Mutations in a nanobody designed against ribonuclease VapC

The starting design was a 113-residue nanobody (VHH), modelled against a largely helical surface of ribonuclease VapC from Gammaproteobacteria. All structures and binding effects described here were computed, and however plausible, none was measured.

Target sequence: MKVAVDSSILVAALLPHEDGHQACVALLEQSSHVTAWPHVMSETFSSLTGGRHGWRAKPNQASQLIDDLLPQLSFTELTATDMSAALREAHLVGVRGGAIYDYLHLVAAKKAGAEAFYTLNSRHFAAVARAGDPHILSPESSL

Starting design: DVQLQASGGGSVQAGGSLRLSCVASQNISTMLSVGWYRQVPGSQRERVALIFLSRANYAGSVEGRFTISRDNAKNSIYLQMNNLKPEDSAVYYCRAIYGGLYWGQGTQVTVSS

Structure prediction before any mutation:
């Protein structure tokens, strides 16, 4: 079963004291094929270096944590043509502003043929989902 | 707070073998990532081998020659290094991820030609 993830899954898996840590680790361990849009790496870096729960990774520490994840993931790129086509249709679901990135995560997940899209922010993704997108799931509700 | 104690370095002729050991102060079965890195003076540390959860990954330069393993009962991480080359000479560090990055002290490996 191919599943897609966003950065919330990766951040929680890297930080043992984060809410949802155990469920995100279990998802990554039990899934045979995990895919992501490469933008997830920038989002993970931003979250790790931005400071949460009294700890803020230095940039080179954050890059090392992300390097550990890379062999565990496959990546689905969006070409300029993919992006342009997706943006032409964004109005059909009312996407504006920063919601475009959540929408593009779902575009990449569908391109990859993922059956499910896992996130800790399922309401944000549900708000921008298209007909035929992967099922949006939380790892805690699926366990 | 994780403490790591690395050992097993030494001098060996090219083609020889060494086994590095790293003992952790906490249960390693719950750690996301454990691995070995090496550093030559004047260079950055480079990844040699990594266990992420249950999967091992190796740098291309050591694949087929080095084997990473862990023994959860002994809280230990091992690097078996076979067919050693002079370019494998470095200080070797174990590293773990458990709520942050934790490094052991280095152990020197010297491979003479």
């Amino acid at each position: 079963m191919k599943v897609a993830v966003d950065s919330s899954i990766l951040v929680a898996a890297l930080l043992p004291h984060e809410d949802g840590h155990q469920a995100c680790v279990a998802l990554l361990e039990q899934s045979s094929h995990v895919t992501a849009w490469p933008h997830v790496m920038s989002e993970t870096f931003s979250s790790l270096t931005g400071g949460r729960h009294g700890w803020r990774a230095k940039p080179n520490q954050a890059s090392q944590l992300i390097d550990d994840l890379l062999p565990q993931l496959s990546f689905t790129e969006l070409t300029a043509t993919d992006m342009s086509a997706a943006l032409r249709e964004a109005h059909l679901v009312g996407v504006r502003g920063g919601a475009i990135y959540d929408y593009l995560h779902l575009v990449a997940a569908k391109k990859a043929g993922a059956e499910a899209f896992y996130t800790l922010n399922s309401r944000h993704f549900a708000a921008v989902a298209r007909a035929g997108d992967p099922h949006i799931l939380s790892p805690e509700s699926s366990l | 707070d994780v403490q790591l104690q690395a050992s097993g370095g030494g001098s060996v002729q090219a083609g020889g073998s060494l086994r590095l050991s790293c003992v952790a102060s906490q249960n390693i079965s719950t750690m996301l990532s454990v691995g070995w890195y090496r550093q030559v003076p004047g260079s950055q540390r480079e990844r040699v081998a990594l266990i992420f959860l249950s999967r091992a990954n190796y740098a291309g330069s050591v694949e087929g020659r080095f084997t990473i393993s862990r023994d959860n009962a002994k809280n230990s991480i091992y690097l078996q290094m076979n067919n050693l080359k002079p370019e494998d000479s470095a200080v070797y560090y174990c590293r773990a991820i458990y709520g942050g990055l934790y490094w052991g002290q280095g152990t020197q490996v010297t491979v003479s030609s």

Residues are numbered sequentially along each chain, not by an antibody scheme. The binder met the target's Asp68 with a hydrogen bond from Ser33 in CDR1, a salt bridge from Arg95 in CDR3 and packing from Leu50 in CDR2. The rest of its CDR2 reached target residues Val25 to Ser31 and Leu69 to Gln72, while CDR3 lay against target Gln61, Gln64 and Leu65. Each step mutated the best design so far and was compared with it.

Step 1. The binder first received p.Leu32Phe + p.Leu101Ile. Its Leu32 (CDR1) had rested against target Leu14, and its Leu101 (CDR3) against target Gln61 and Gln64. The predicted effect was negative, and the starting design was retained. Both replacements kept the same partners, so the contacts did not explain the loss.

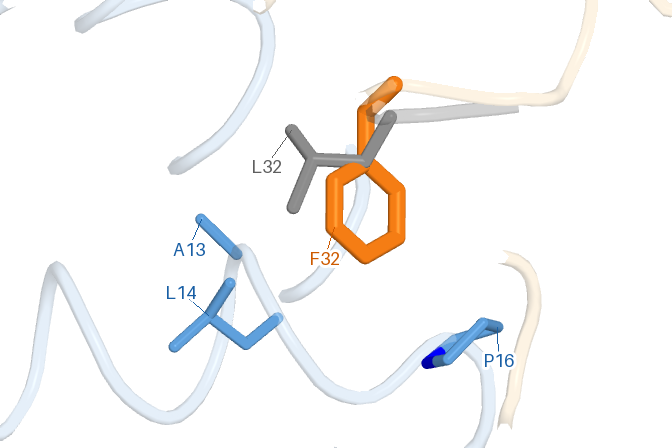
The p.Leu32Phe site with target Ala13, Leu14 and Pro16; in close-ups the old side chain is gray, the new one orange and target residues blue. The close-ups each come from a single predicted structure, whose polar contacts are dashed; a bond that most other predictions lack is treated as absent in the text.

Step 2. The pair p.Ser33Asn + p.Leu101Glu replaced the serine bonded to target Asp68 and the leucine beside target Gln61 and Gln64. A strongly negative effect was predicted, and both mutations were dropped. The variant could not be placed reliably on the target. Asparagine may have been too long for the serine's hydrogen bond, or glutamate unsuited to a nonpolar packing role.

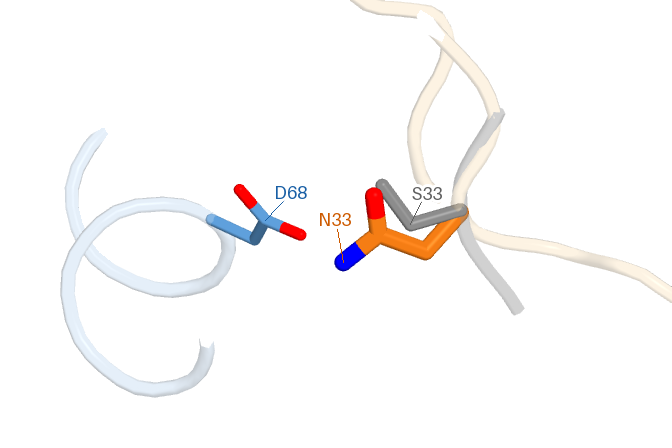
The p.Ser33Asn site and target Asp68, with the variant laid onto the earlier design's pose.

Step 3. The mutation p.Ile97Ser shortened a CDR3 side chain that had lain against target Leu65 and Asp68. Its predicted effect was positive, and it was carried forward. Serine only grazed those residues. Binder Tyr98 gained contact with target Pro16, while binder Arg55 left target Gln72. A small polar group was plausibly a better neighbour for the charged Asp68 than a bulky hydrocarbon.

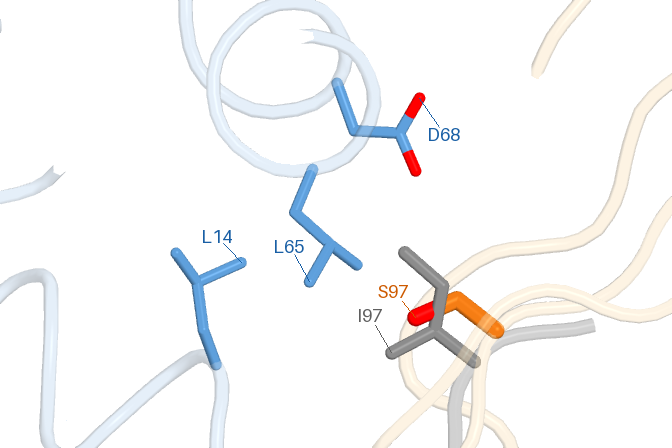
The p.Ile97Ser site with target Leu14, Leu65 and Asp68.

Step 4. Two CDR3 glycines were changed by p.Gly99Ser + p.Gly100Asn. The first had brushed target Leu14, Leu15 and Pro16, and the second had no stable partner. The predicted effect was neutral, and neither mutation was kept. Both new residues hydrogen-bonded to target Gln61, Ser99 through a backbone bond. Such bonds may have done little more than replace bonds to water.

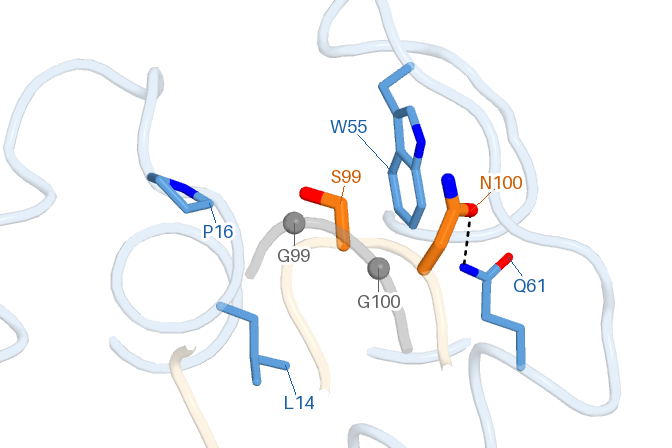
The p.Gly99Ser + p.Gly100Asn sites with target Leu14, Pro16, Trp55 and Gln61.

Step 5. Next came p.Phe52Arg + p.Leu101Val. Binder Phe52 (CDR2) had contacted target Asp68, Leu69 and Gln72, and Leu101 now touched target Leu65 as well as the two glutamines. The predicted effect was strongly negative, so the step 3 design stood. Arg52 hydrogen-bonded to the backbone of target Asp68 but did not retain Leu69, and Val101 lost target Gln61. Binder Leu50 and Arg55 also lost contacts. A charge near the target's leucines or thinner packing at position 101 could have been responsible.

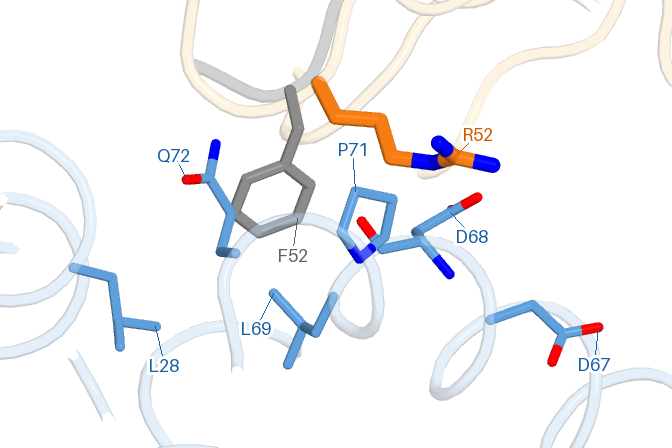
The p.Phe52Arg site with target Asp68, Leu69, Pro71 and Gln72.

Step 6. With p.Phe52Leu + p.Arg95Pro, the same phenylalanine was replaced along with the arginine paired to target Asp68. The pair had a large negative predicted effect and was discarded. No dependable binding pose emerged. Proline cannot form a salt bridge and constrains the backbone, making it the likelier cause, although it was not tested alone.

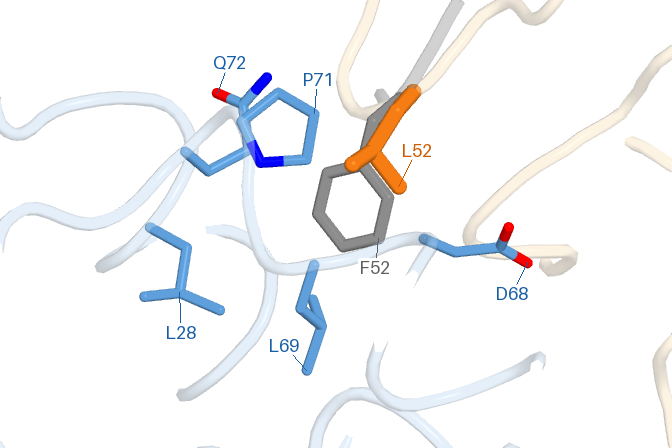
The p.Phe52Leu site with target Leu28, Asp68, Leu69 and Gln72.

Step 7. The mutation p.Tyr98Ser removed a CDR3 ring that had leaned on target Pro16. The predicted effect was negligible, and tyrosine stayed. Serine made only a glancing contact with the proline, suggesting that this packing had contributed little.

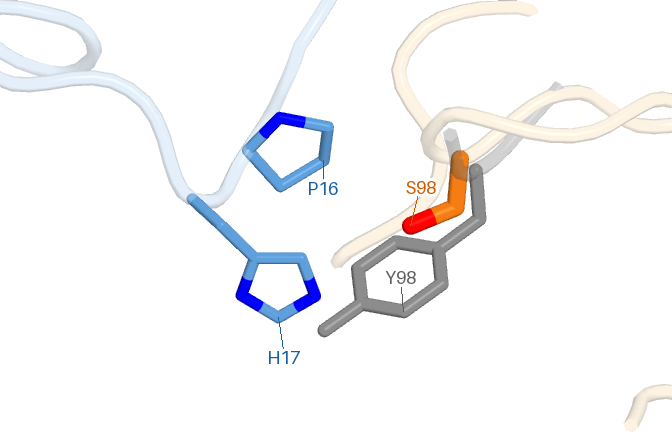
The p.Tyr98Ser site with target Pro16 and His17.

Step 8. In CDR2, p.Phe52Ala + p.Leu53Val trimmed the ring against target Asp68, Leu69 and Gln72 and the leucine against target Val25, Leu28 and Glu29. Together they had a positive predicted effect, giving a new best design so far. Ala52 made a backbone hydrogen bond with target Gln72, and Val53 touched target Leu28, Glu29 and Gln72. Binder Leu32 reached target Leu69, while binder Ser54 lost a bond to target Glu29. The smaller pair may have let the loop settle differently.

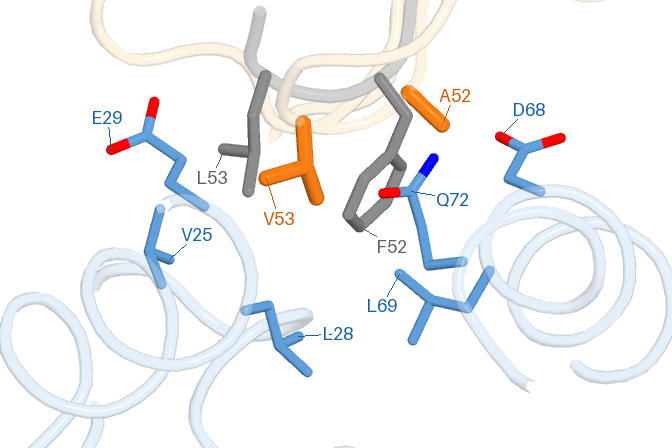
The p.Phe52Ala + p.Leu53Val sites with target Val25, Leu28, Glu29, Leu69 and Gln72.

Step 9. The pair p.Ala52Trp + p.Tyr98Asp altered the alanine bonded to target Gln72 and the tyrosine on target Pro16. The predicted effect was positive, and both were adopted. Trp52 spanned target Ala13, Val25, Leu28, Asp68, Leu69 and Gln72, whereas Asp98 hardly reached Pro16. Binder Leu32 exchanged target Leu69 for His21, and framework Arg47 bonded to the backbone of target Asp67. The broad indole ring, covering a mostly nonpolar patch between helices, probably supplied the gain, though it was not isolated.

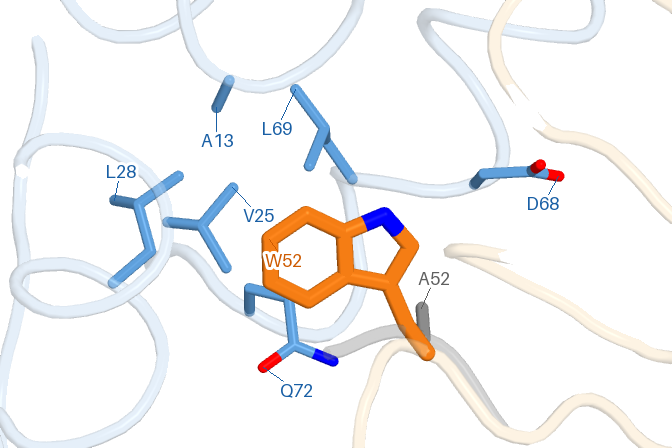
The p.Ala52Trp site with target Ala13, Val25, Leu28, Asp68, Leu69 and Gln72.

Step 10. The combination p.Trp52Ala + p.Leu101Val removed that ring and shortened the leucine on target Gln61 and Gln64. The effect was predicted to be strongly negative, leaving the step 9 design in place. Ala52 contacted only target Gln72, while Val101 kept both glutamines and added target Leu65. Lost tryptophan packing was a likely cause, but alanine had been acceptable in step 8, and Val101 had also accompanied the loss in step 5.

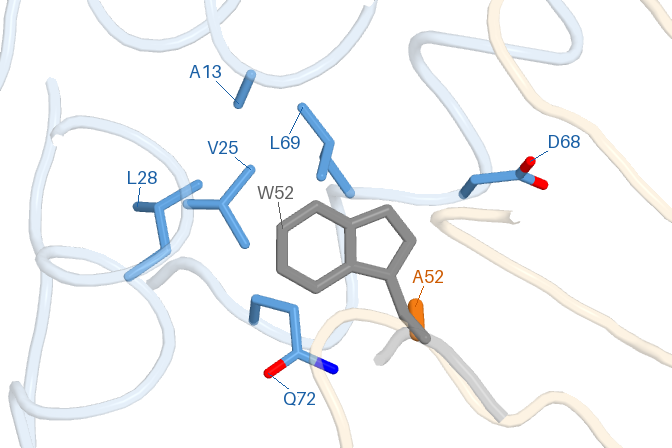
The p.Trp52Ala site with target Val25, Leu28, Leu69 and Gln72.

Step 11. The single mutation p.Asn57Leu changed a CDR2 residue lying against target Pro71. It had a negative predicted effect and was not kept. Leucine still met the proline, but binder Leu32 lost target His21 and binder Trp52 lost target Val25. A polar amide may have suited this spot near target Gln72 better, with leucine shifting the fit.

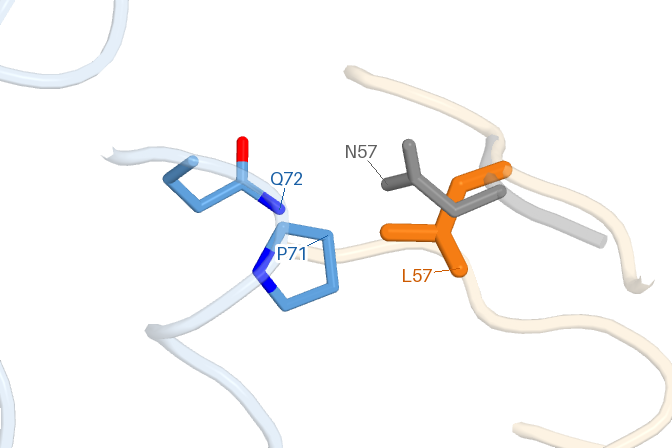
The p.Asn57Leu site with target Pro71 and Gln72.

Step 12. In p.Trp52Phe + p.Leu101Ala, both the ring between the target's helices and the leucine on target Gln61 and Gln64 became smaller. The predicted effect was negative by a wide margin, and the pair was rejected. Phe52 reached only target Leu28, Leu69 and Gln72, and Ala101 scarcely touched target Gln64. New hydrogen bonds from binder Arg95 and Ser97 apparently could not offset the reduced packing and a lost salt bridge between binder Arg47 and target Asp68.

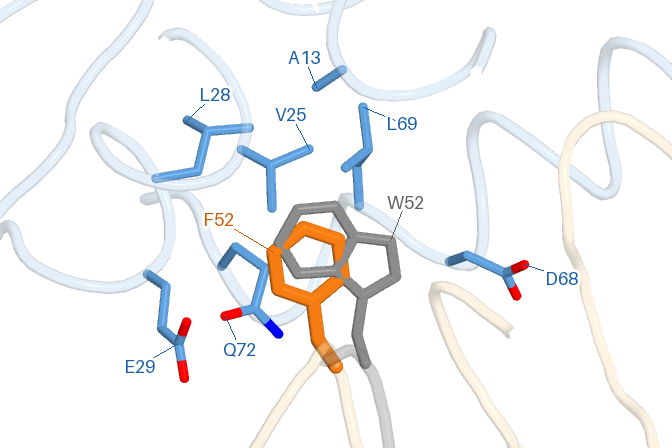
The p.Trp52Phe site with target Val25, Leu28, Leu69 and Gln72.

Step 13. The pair p.Ala56Val + p.Gly99Phe enlarged a CDR2 alanine with no stable partner and a CDR3 glycine that skimmed target Leu14, Pro16, Trp55 and Leu65. A positive effect was predicted, and this became the best design so far. Phe99 nestled against target Leu15, Trp55, Ala57 and Leu65 and made a backbone hydrogen bond with target Gln61. Binder Asn57 gained a bond to target Gln72. Val56 remained off the target, so the ring probably mattered more, filling a hydrophobic site that glycine and serine were too small to cover.

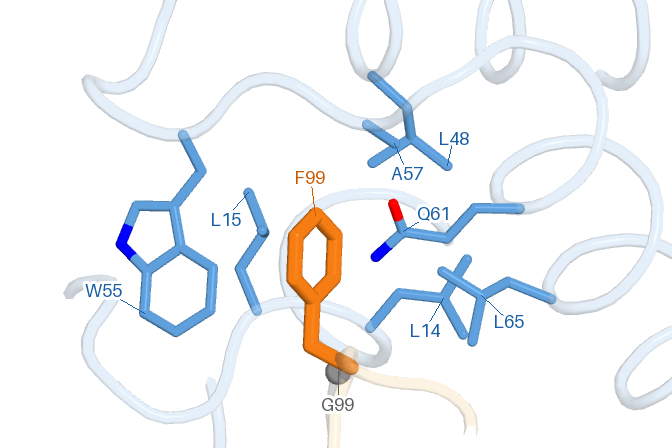
The p.Gly99Phe site with target Leu15, Trp55, Ala57, Gln61 and Leu65.

Step 14. The mutations p.Leu32Arg + p.Val53Ser replaced the leucine on target Leu14 and His21 and the valine on target Val25 and Glu29. Their predicted effect was neutral, and the step 13 design was retained. Arg32 hydrogen-bonded to target His21 and touched Val25, while Ser53 bonded to target Glu29. The polar bonds seemed roughly to balance the packing given up.

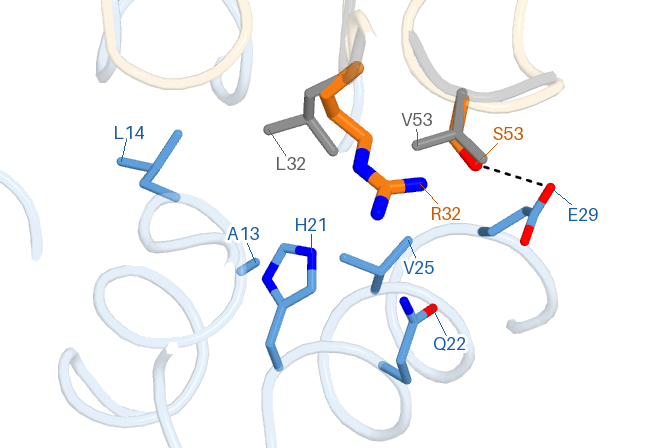
The p.Leu32Arg + p.Val53Ser sites with target Leu14, His21, Val25 and Glu29.

Step 15. The mutation p.Leu32Ile rearranged the side chain resting on target Leu14 and His21. The predicted effect was negative, and leucine stayed. Ile32 lost target Leu14 and only brushed Ala13, His21 and Val25. Branching next to the backbone probably denied it the reach of leucine or arginine.

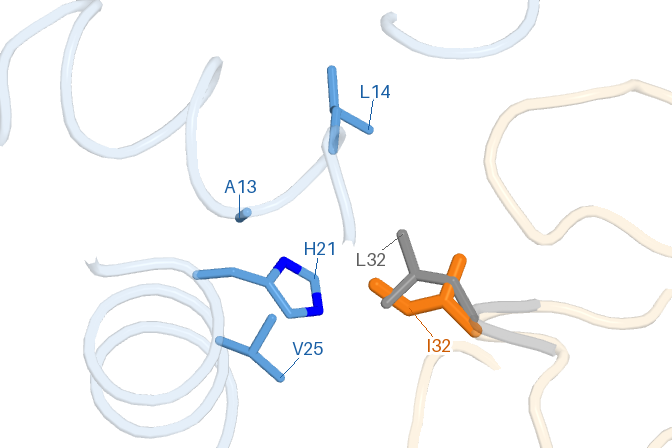
The p.Leu32Ile site with target Ala13, Leu14, His21 and Val25.

The best design overall came from step 13 and differed from the start by p.Phe52Trp + p.Leu53Val + p.Ala56Val + p.Ile97Ser + p.Tyr98Asp + p.Gly99Phe. It was predicted to be far better than the starting design, with a confidently modelled interface.

Final design: DVQLQASGGGSVQAGGSLRLSCVASQNISTMLSVGWYRQVPGSQRERVALIWVSRVNYAGSVEGRFTISRDNAKNSIYLQMNNLKPEDSAVYYCRASDFGLYWGQGTQVTVSS

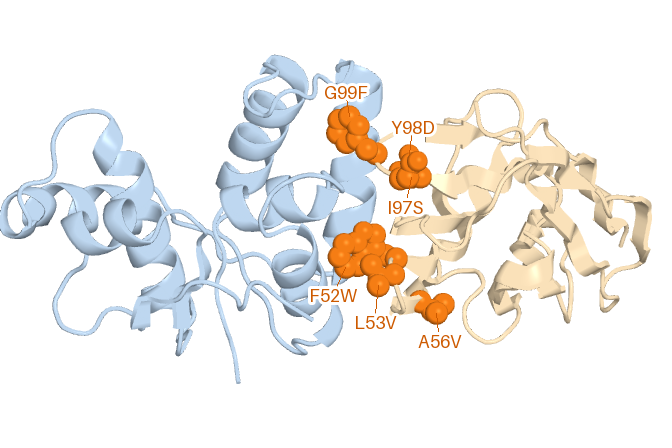
The whole final complex, with the target pale blue, the binder pale orange and side chains that differ from the start as orange spheres.

Against this target, the predictions favored two aromatic anchors around a polar centre. Binder Trp52 covered target Val25, Leu28, Glu29, Leu69 and Gln72, and binder Phe99 covered target Leu15, Trp55, Ala57 and Leu65, although each arrived with a second mutation. Between them, target Asp68 was best served by binder Ser33 and Arg95, with a small polar residue nearby at position 97. Binder Arg47, Ser54, Arg55 and Asn57 added hydrogen bonds around the edge. Binder position 98 tolerated varied side chains, and positions 32 and 53 accepted a polar pair without gain.

The predictions argued against isoleucine at binder position 32, leucine at 57, shrinking Trp52 and disturbing the partners of target Asp68. They also favored keeping binder Leu101, since every variant lacking it fared worse, though it was never changed alone. Extra hydrogen bonds did not by themselves improve predicted binding.